How Mutations in a Minibinder Change Its Predicted Fit to a Phage DNA Packaging Protein

The target is a phage DNA packaging protein from Rhodobacterales, possibly one domain of it: MIMGGRGAGKTRAGAEWVRSMVEGSLPLDKGEACRVALVGETFDQVRDVMIFGDSGILQCSPPDRRPVWKASERKLVWPNGAEAQAFSAHDPEGLRGPQFDAAWVDELAKWKKAGETWDMLQFALRLCAGAFAGVCIGCRR

The binder is a 65-residue minibinder, which starts as: QKRKRYPNLFIQVSPDDKEQVKLVEKNVKEFLQKNPGIKLVSSKNYVVDDDDGKKIRILQYTFEN

Computed backbone of the complex, before any changes:
Amino acid sequence: MIMGGRGAGKTRAGAEWVRSMVEGSLPLDKGEACRVALVGETFDQVRDVMIFGDSGILQCSPPDRRPVWKASERKLVWPNGAEAQAFSAHDPEGLRGPQFDAAWVDELAKWKKAGETWDMLQFALRLCAGAFAGVCIGCRR
Amino acid sequence: QKRKRYPNLFIQVSPDDKEQVKLVEKNVKEFLQKNPGIKLVSSKNYVVDDDDGKKIRILQYTFEN
């Protein structure tokens, strides 16, 4: 089974999945999702592996589709206006406010096992359940 | 106008951690029970190779309202 290029593994699979959700046919076209949660064990792992890593979102993205990293807001912003926001499994309160259309949850097994893993998944599912409504603020169609 | 989808989930876990897989499956089932208007459109469970020859399991779900 082939998931991507050499050494890509799980990170490339997740990064390419995020791209498939937010990108349209042309760089400014909207995709199916406009607000993505990127969840890892720590914020540093989301930033350094899932976003900036050799198989992460930035490296997987060609220049005309590459999102901009906004460090102070801990998010990526695509040319078409879609956003992906980084979260730590250890700080689930960050997930409480914004609505999300999709979530990439990395390496659940590395989280402190029991309750934190369960609580984070519950937060992710609730955010996804709440994405539908007439009030999708970050997504323009 | 009835095309709205709930966000998809892309979850990566260790292939050897069967309890994590069961926990995710249980949580997805409970989510669907709590939200009877939502349908599970696609469910995938597959293994990929990581950079170090390690393996990782991907659980992928697509929901529709």

Every structure and every binding effect described here was computed; none was measured in a laboratory.

The first variant combined N8H, N27A and N65Q. N8 sits on the binder's first strand, where it lay against the target's W17 and M21 and made backbone hydrogen bonds with D101 and A103. N27, on the first helix, touched W118, and N65, at the chain's end, only grazed F132. Together the three mutations were predicted to strengthen binding greatly, so all three were carried forward. H8 kept the old contacts and added A102 and a hydrogen bond to the target's E32, while A27 reached L121 as well as W118. Q65 held no lasting contact. A plausible reason is that histidine offers both a flat ring and polar nitrogens, but this variant alone cannot divide the credit.

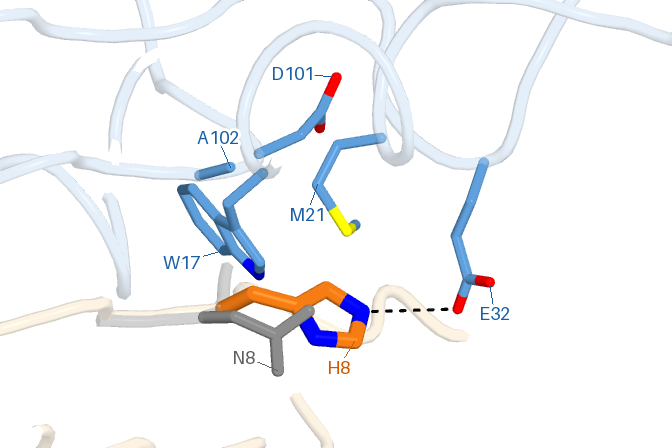
N8H in close-up, with the old side chain gray, the new one orange, and the target's W17, M21, E32, D101 and A102 blue. Throughout, dashed lines are the polar contacts of just the one model drawn; a bond that most other predictions lack is treated as absent in the text.

The second variant joined F10Y + E30Y + F31Y. F10, on the first strand, filled a patch formed by the target's A13, G14, W17 and W104. On the helix, E30 touched W118 and F31 lay against L125 and A129. The trio was predicted to leave binding about the same, and the best design so far stayed as it was. Y10 kept most of its contacts, losing only A13, and the other two tyrosines touched the same target residues as before. Since tyrosine is also aromatic, it probably preserved most of what phenylalanine supplied.

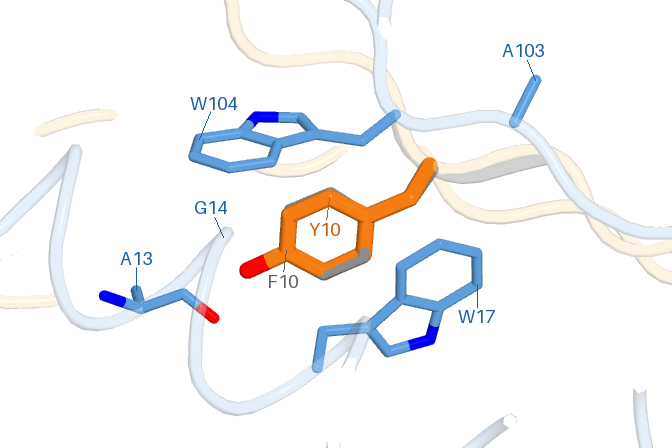
F10Y beside the target's A13, G14, W17, A103 and W104.

F63V changed a single residue on the binder's third strand, where F63 rested against the target's L125. It was predicted to destabilize the complex severely, and was not kept. The model could no longer place V63 reliably against the target, so there are no new contacts to interpret. Valine is smaller and lacks the aromatic ring, which may leave L125 poorly covered.

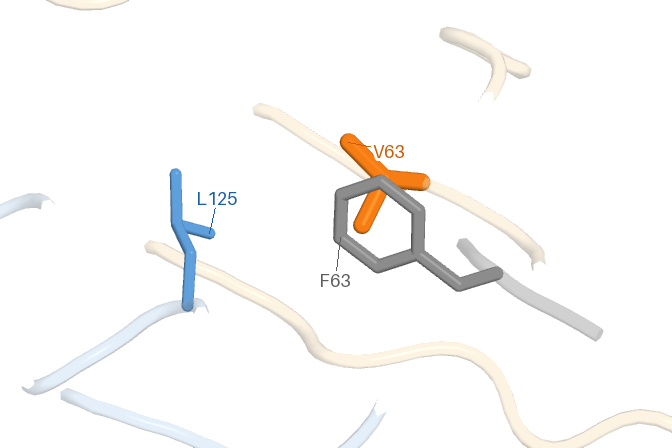
F63V near the target's L125.

R5K altered the loop ahead of the first strand, where R5 formed a salt bridge with the target's D101. The variant was predicted to bind about as well as the best design so far, which remained unchanged. K5 came only loosely near C34, Q99, D101 and F132, without a clear salt bridge. Lysine keeps the positive charge, which may be why the swap cost so little.

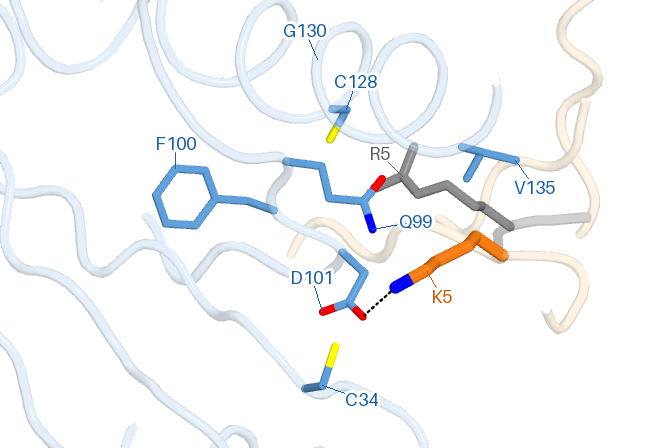
R5K with the target's D101, F100, Q99 and C34 among the residues drawn.

H8N reversed one of the adopted mutations. H8 was touching W17, M21 and A102 and hydrogen bonding to E32 on the target. The reversal was predicted to weaken binding greatly, so H8 stayed. N8 retained W17, M21 and both backbone hydrogen bonds, but lost A102 and E32. This single change shows that H8 mattered to the first variant's gain, probably through the added ring surface and the polar contact with E32.

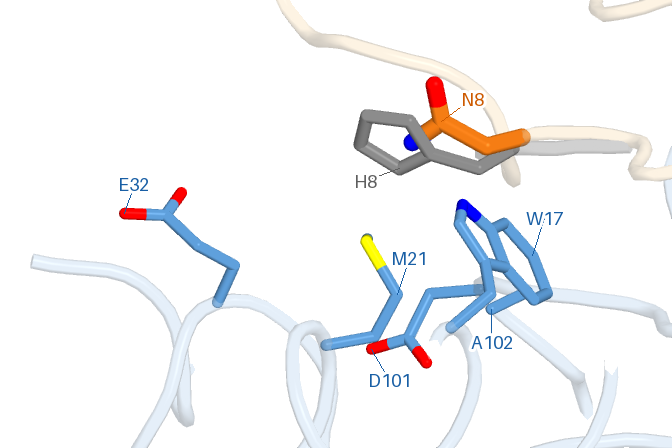
H8N among the target's W17, M21, E32, D101 and A102.

L9Y + F10K changed two neighbors on the first strand. L9 sat against the target's L125 and C128, and F10 occupied the patch around W17 and W104. The pair was predicted to destabilize the complex severely and was dropped. Neither new side chain could be placed with confidence. A charged lysine is a poor match for the aromatic surroundings of F10, though L9Y may have contributed too.

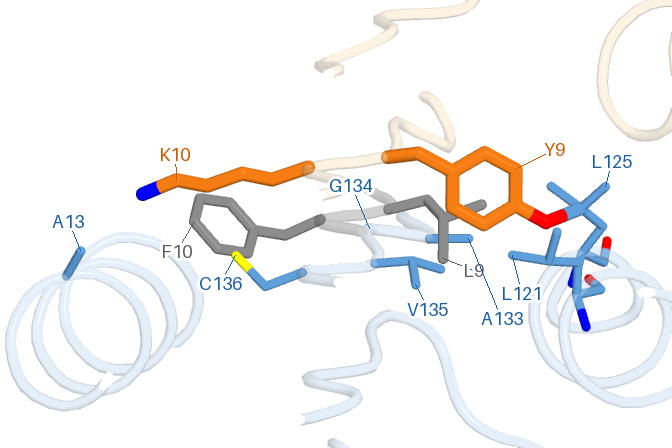
L9Y and F10K, with the target's A13, L121, L125 and A133 to C136 drawn.

A27G trimmed the helix residue that touched the target's W118 and L121. Predicted binding was essentially unchanged, and the best design so far kept A27. G27 stayed only in loose contact with W118, L121, Q122 and L125. Alanine's single methyl group is small, so removing it probably gave up little surface.

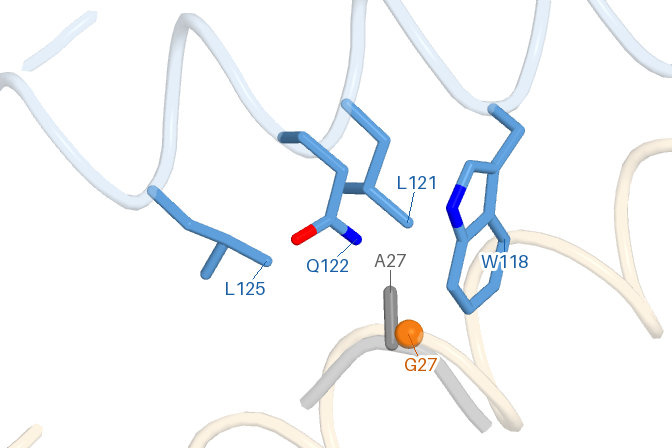
A27G facing the target's W118, L121, Q122 and L125.

F10N + Q12L altered two positions on the first strand. F10 held the W17 and W104 patch, while Q12 hydrogen bonded to W104 and to the backbone of K10, and also touched E107. This variant was predicted to weaken binding greatly and was not adopted. The binder moved: N10 now met W17, M21 and A102, much as residue 8 had, while L12 met G14 and W17, much as F10 had. The strand therefore seems to have slid along the target, perhaps because the greasy L12 suited the patch better than the polar N10. R5 lost its salt bridge with D101 in the process.

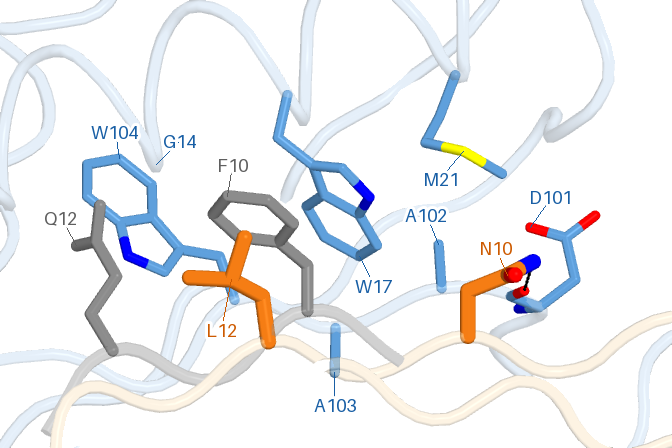
F10N and Q12L, with the old binder laid onto the new placement, near the target's W17, M21, A102 and W104.

Q12S tested position 12 alone. Q12 had the same contacts with W104, E107 and the backbone of K10. The mutation was predicted to weaken binding, plainly but less drastically, and Q12 was retained. S12 exchanged the bonds to W104 and K10 for hydrogen bonds to D106 and to the backbone of E107. The hydrogen bond between H8 and E32 also disappeared. Serine's shorter side chain may simply cover less of the target here.

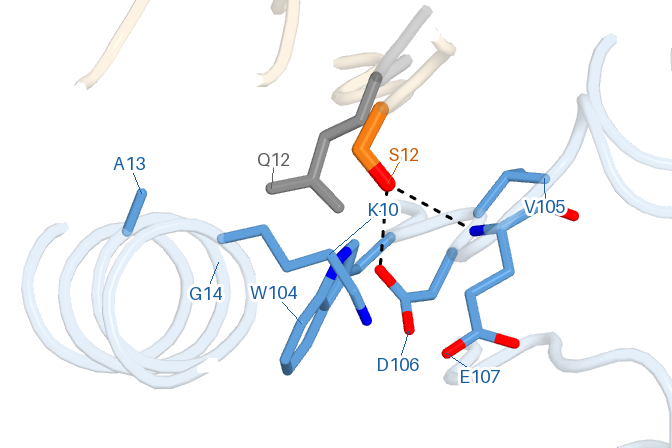
Q12S by the target's K10, W104, V105, D106 and E107.

H8F + V13I + Q20A spanned the first strand and helix. H8 made its contacts with W17, M21, A102 and E32; V13 touched L108; and Q20 touched L108 and hydrogen bonded to the backbone of L108 and A109. The combination was predicted to destabilize the complex severely and was rejected. F8 kept its neighbors W17, M21 and A102 but could not hydrogen bond to E32. I13 and A20 both turned to W111, and R5 lost its salt bridge with D101. Lost polar contacts are a likely factor, but the three effects cannot be separated.

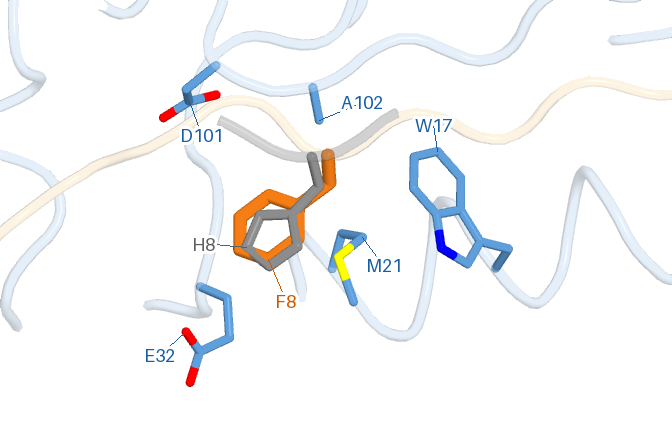
H8F with the target's W17, M21, E32, D101 and A102.

I11L + D52K + F63E touched three separate places. I11, on the first strand, rested against the target's V105 and L108; D52, in a loop, was only loosely near R6; and F63 contacted L125. The trio was predicted to weaken binding greatly and left the best design so far unchanged. L11 gained L121, K52 had no lasting contact, and E63 moved to F132. A charged residue in place of F63 gives up a greasy contact, a probable cost given how F63V fared, though the other mutations may share the blame.

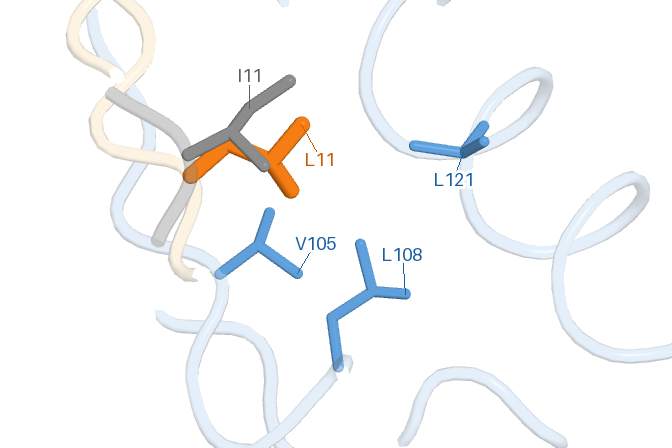
I11L against the target's V105, L108 and L121.

F31V shortened a helix side chain that lay against the target's L125 and A129. The mutation was predicted to strengthen binding, and V31 joined the best design so far. The binder shifted, with V31 now touching Q122, Q12 gaining a backbone hydrogen bond with E107, and L23 reaching A109. Other contacts vanished, including those of P7 and L9 with C128. The smaller side chain may have let the helix settle differently, but the contacts do not fully explain the gain.

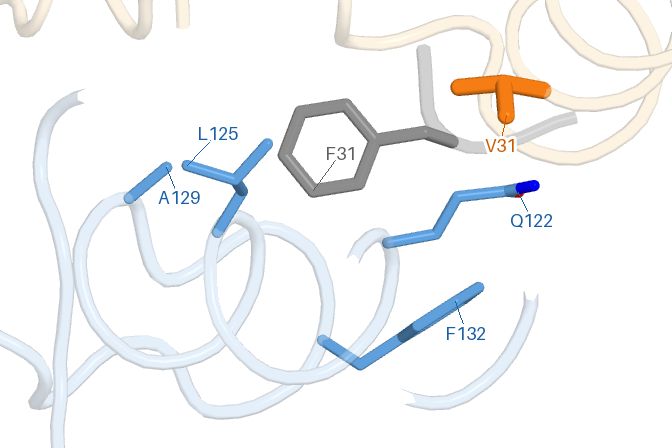
F31V near the target's Q122, L125, A129 and F132.

L9Q + A27G was built on that shifted design, in which both L9 and A27 touched the target's W118. It was predicted to destabilize the complex severely, so neither mutation was kept. Neither residue could be placed with confidence. Because A27G alone had changed little before the shift, the polar Q9 is the likelier culprit, replacing a greasy side chain beside an aromatic one.

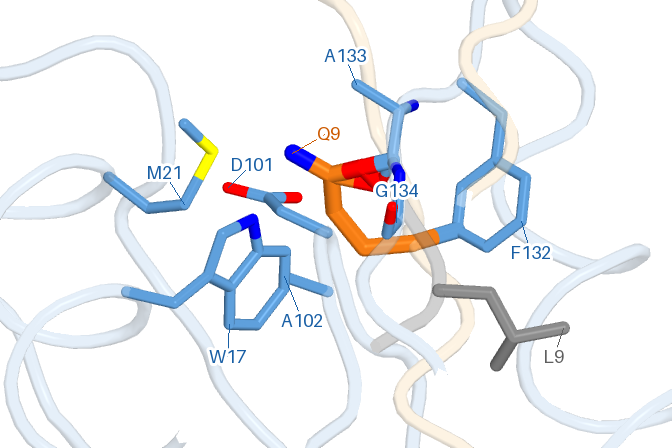
L9Q with the target's W17, M21, D101, A102 and F132 to G134 drawn.

R5L returned to the loop before the first strand. R5 now formed a salt bridge with the target's D101 and a hydrogen bond to the backbone of F100. The variant was predicted to weaken binding greatly, and R5 remained. L5 swung toward A131, G134 and C136, and the whole binder shifted. Leucine has no charge to answer D101, which fits with the milder result for lysine.

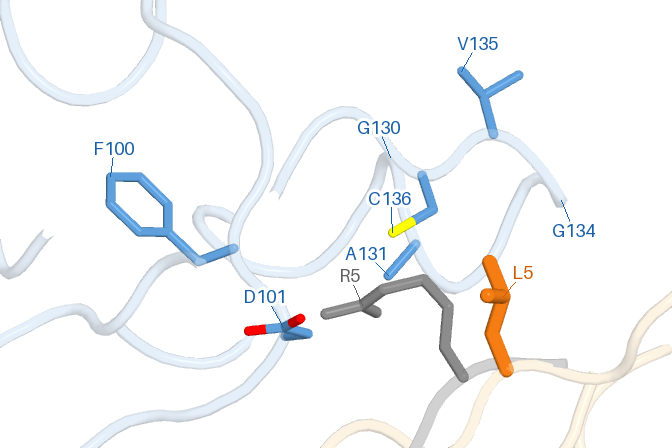
R5L near the target's F100, D101, A131, G134 and C136.

Q12R + A27P + Q65E changed the strand, the helix and the tail. Q12 touched K10 and W104, with hydrogen bonds to both; A27 met W118; and Q65 hovered near L125, R126 and A129. The set was predicted to destabilize the complex severely and was discarded. None of the three could be placed reliably. R12 would bring positive charge toward the target's K10, and proline tends to disrupt helices, but the variant cannot say which mattered.

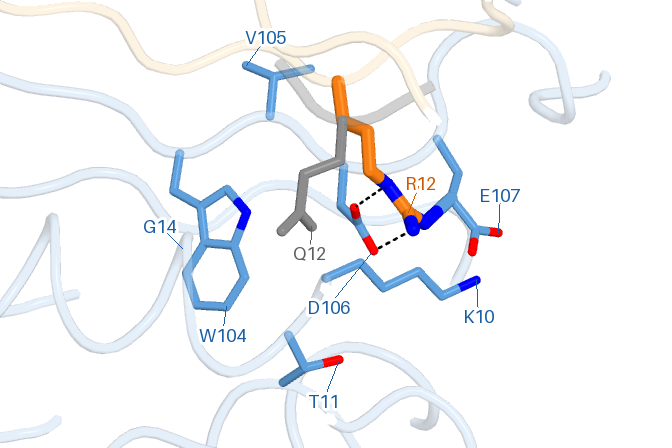
Q12R by the target's K10, W104, V105, D106 and E107.

Q12E + V13E + A27E put three acids on the binder. Q12 had the contacts just described, V13 was only near E107, and A27 touched W118. Binding was predicted to weaken greatly, and none was adopted. E12 kept most of its contacts but came close to D106, while E13 lay against E107. Negative charges facing negative charges probably repelled, even though E27 gained a hydrogen bond to W118.

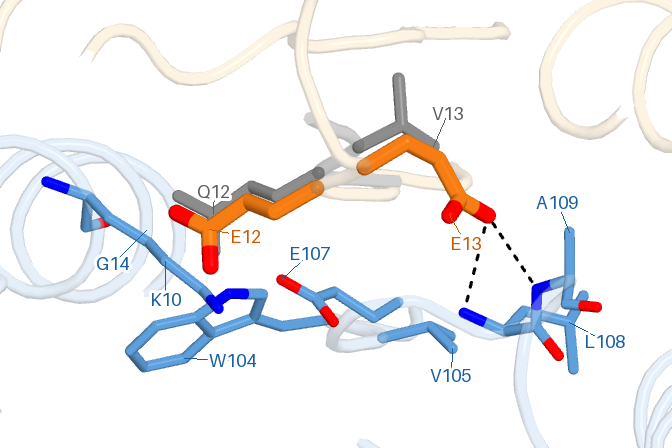
Q12E and V13E near the target's K10, W104, E107 and L108.

Q12S + K54R revisited position 12 in the shifted design and added a change on the third strand. Q12 still bonded to W104 and to the backbone of K10, and K54 was loosely near the target's R6. The pair was predicted to strengthen binding, so S12 and R54 were both carried forward. S12 touched K10 and hydrogen bonded to D106 and to the backbone of E107. R54 sat near R6, a like charge that does not explain a gain. Q12S alone had looked harmful before F31V, so either K54R or the altered setting may have made the difference.

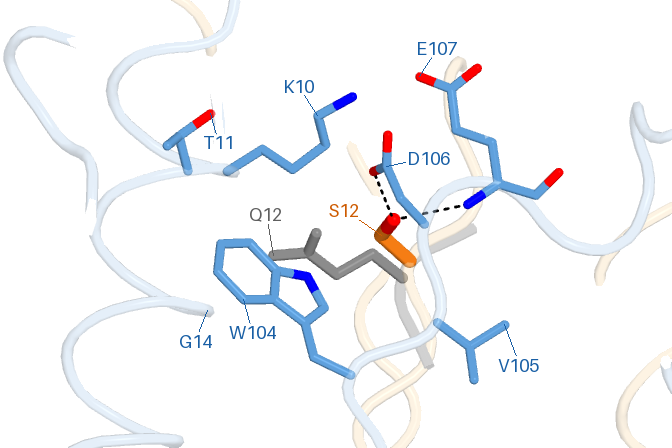
Q12S with the target's K10, W104, V105, D106 and E107.

S14G + Q20A + V31L changed a loop and two helix positions. S14 touched the target's E107, Q20 touched A109, and V31 lay among W118, Q122 and L127. The variant was predicted to destabilize the complex severely and was set aside. G14 lost its contact, A20 was only near L108, and L31 moved to A129 as the binder shifted. R5 also lost its hydrogen bond to the backbone of F100. The bulkier L31 may have disturbed the helix, but the three mutations cannot be untangled.

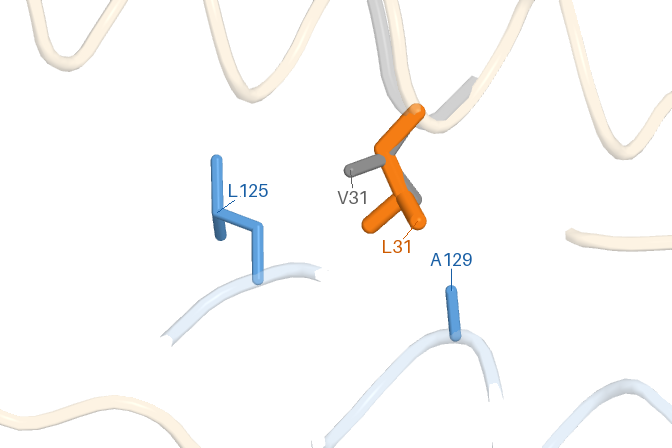
V31L, with the old binder laid onto the new placement, near the target's L125 and A129.

The overall best design therefore carries N8H, Q12S, N27A, F31V, K54R and N65Q, and is predicted to bind far more strongly than the start: QKRKRYPHLFISVSPDDKEQVKLVEKAVKEVLQKNPGIKLVSSKNYVVDDDDGRKIRILQYTFEQ

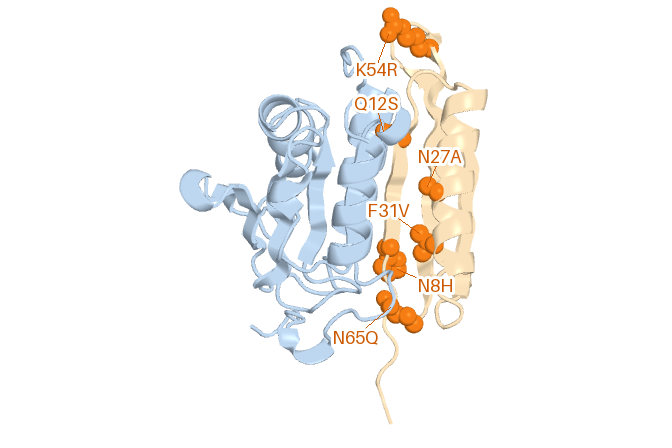
The whole final complex, with the target pale blue, the binder pale orange, and the side chains that differ from the start shown as orange spheres.

What the predictions favor is a first strand that pairs with the target's D101 to E107 and presents the right side chain at each step. Position 8 wants histidine: asparagine alone was much worse, and phenylalanine failed in company. Its bond to E32 may help, but the final design does without it. Position 9 appears to want a greasy residue, with the doubt that its changes were never tested alone. Position 10 favors an aromatic ring against W17 and W104; lysine and asparagine both appeared in failed combinations. Position 12 suits a small polar residue in the final setting, while acids there risk repulsion from D106 and E107.

Around the strand, position 5 should stay positive to face D101, and F63 should stay in place, since even valine was predicted to be very costly. On the helix, position 27 tolerates alanine or glycine beside W118, and position 31 favors valine over phenylalanine. Q20 and V13 are best left alone, though they were changed only alongside other residues. Above all, the predictions advise against burying charge in the greasy patches, placing acids near D106 and E107, and assuming that a mutation judged in one setting will behave the same in another.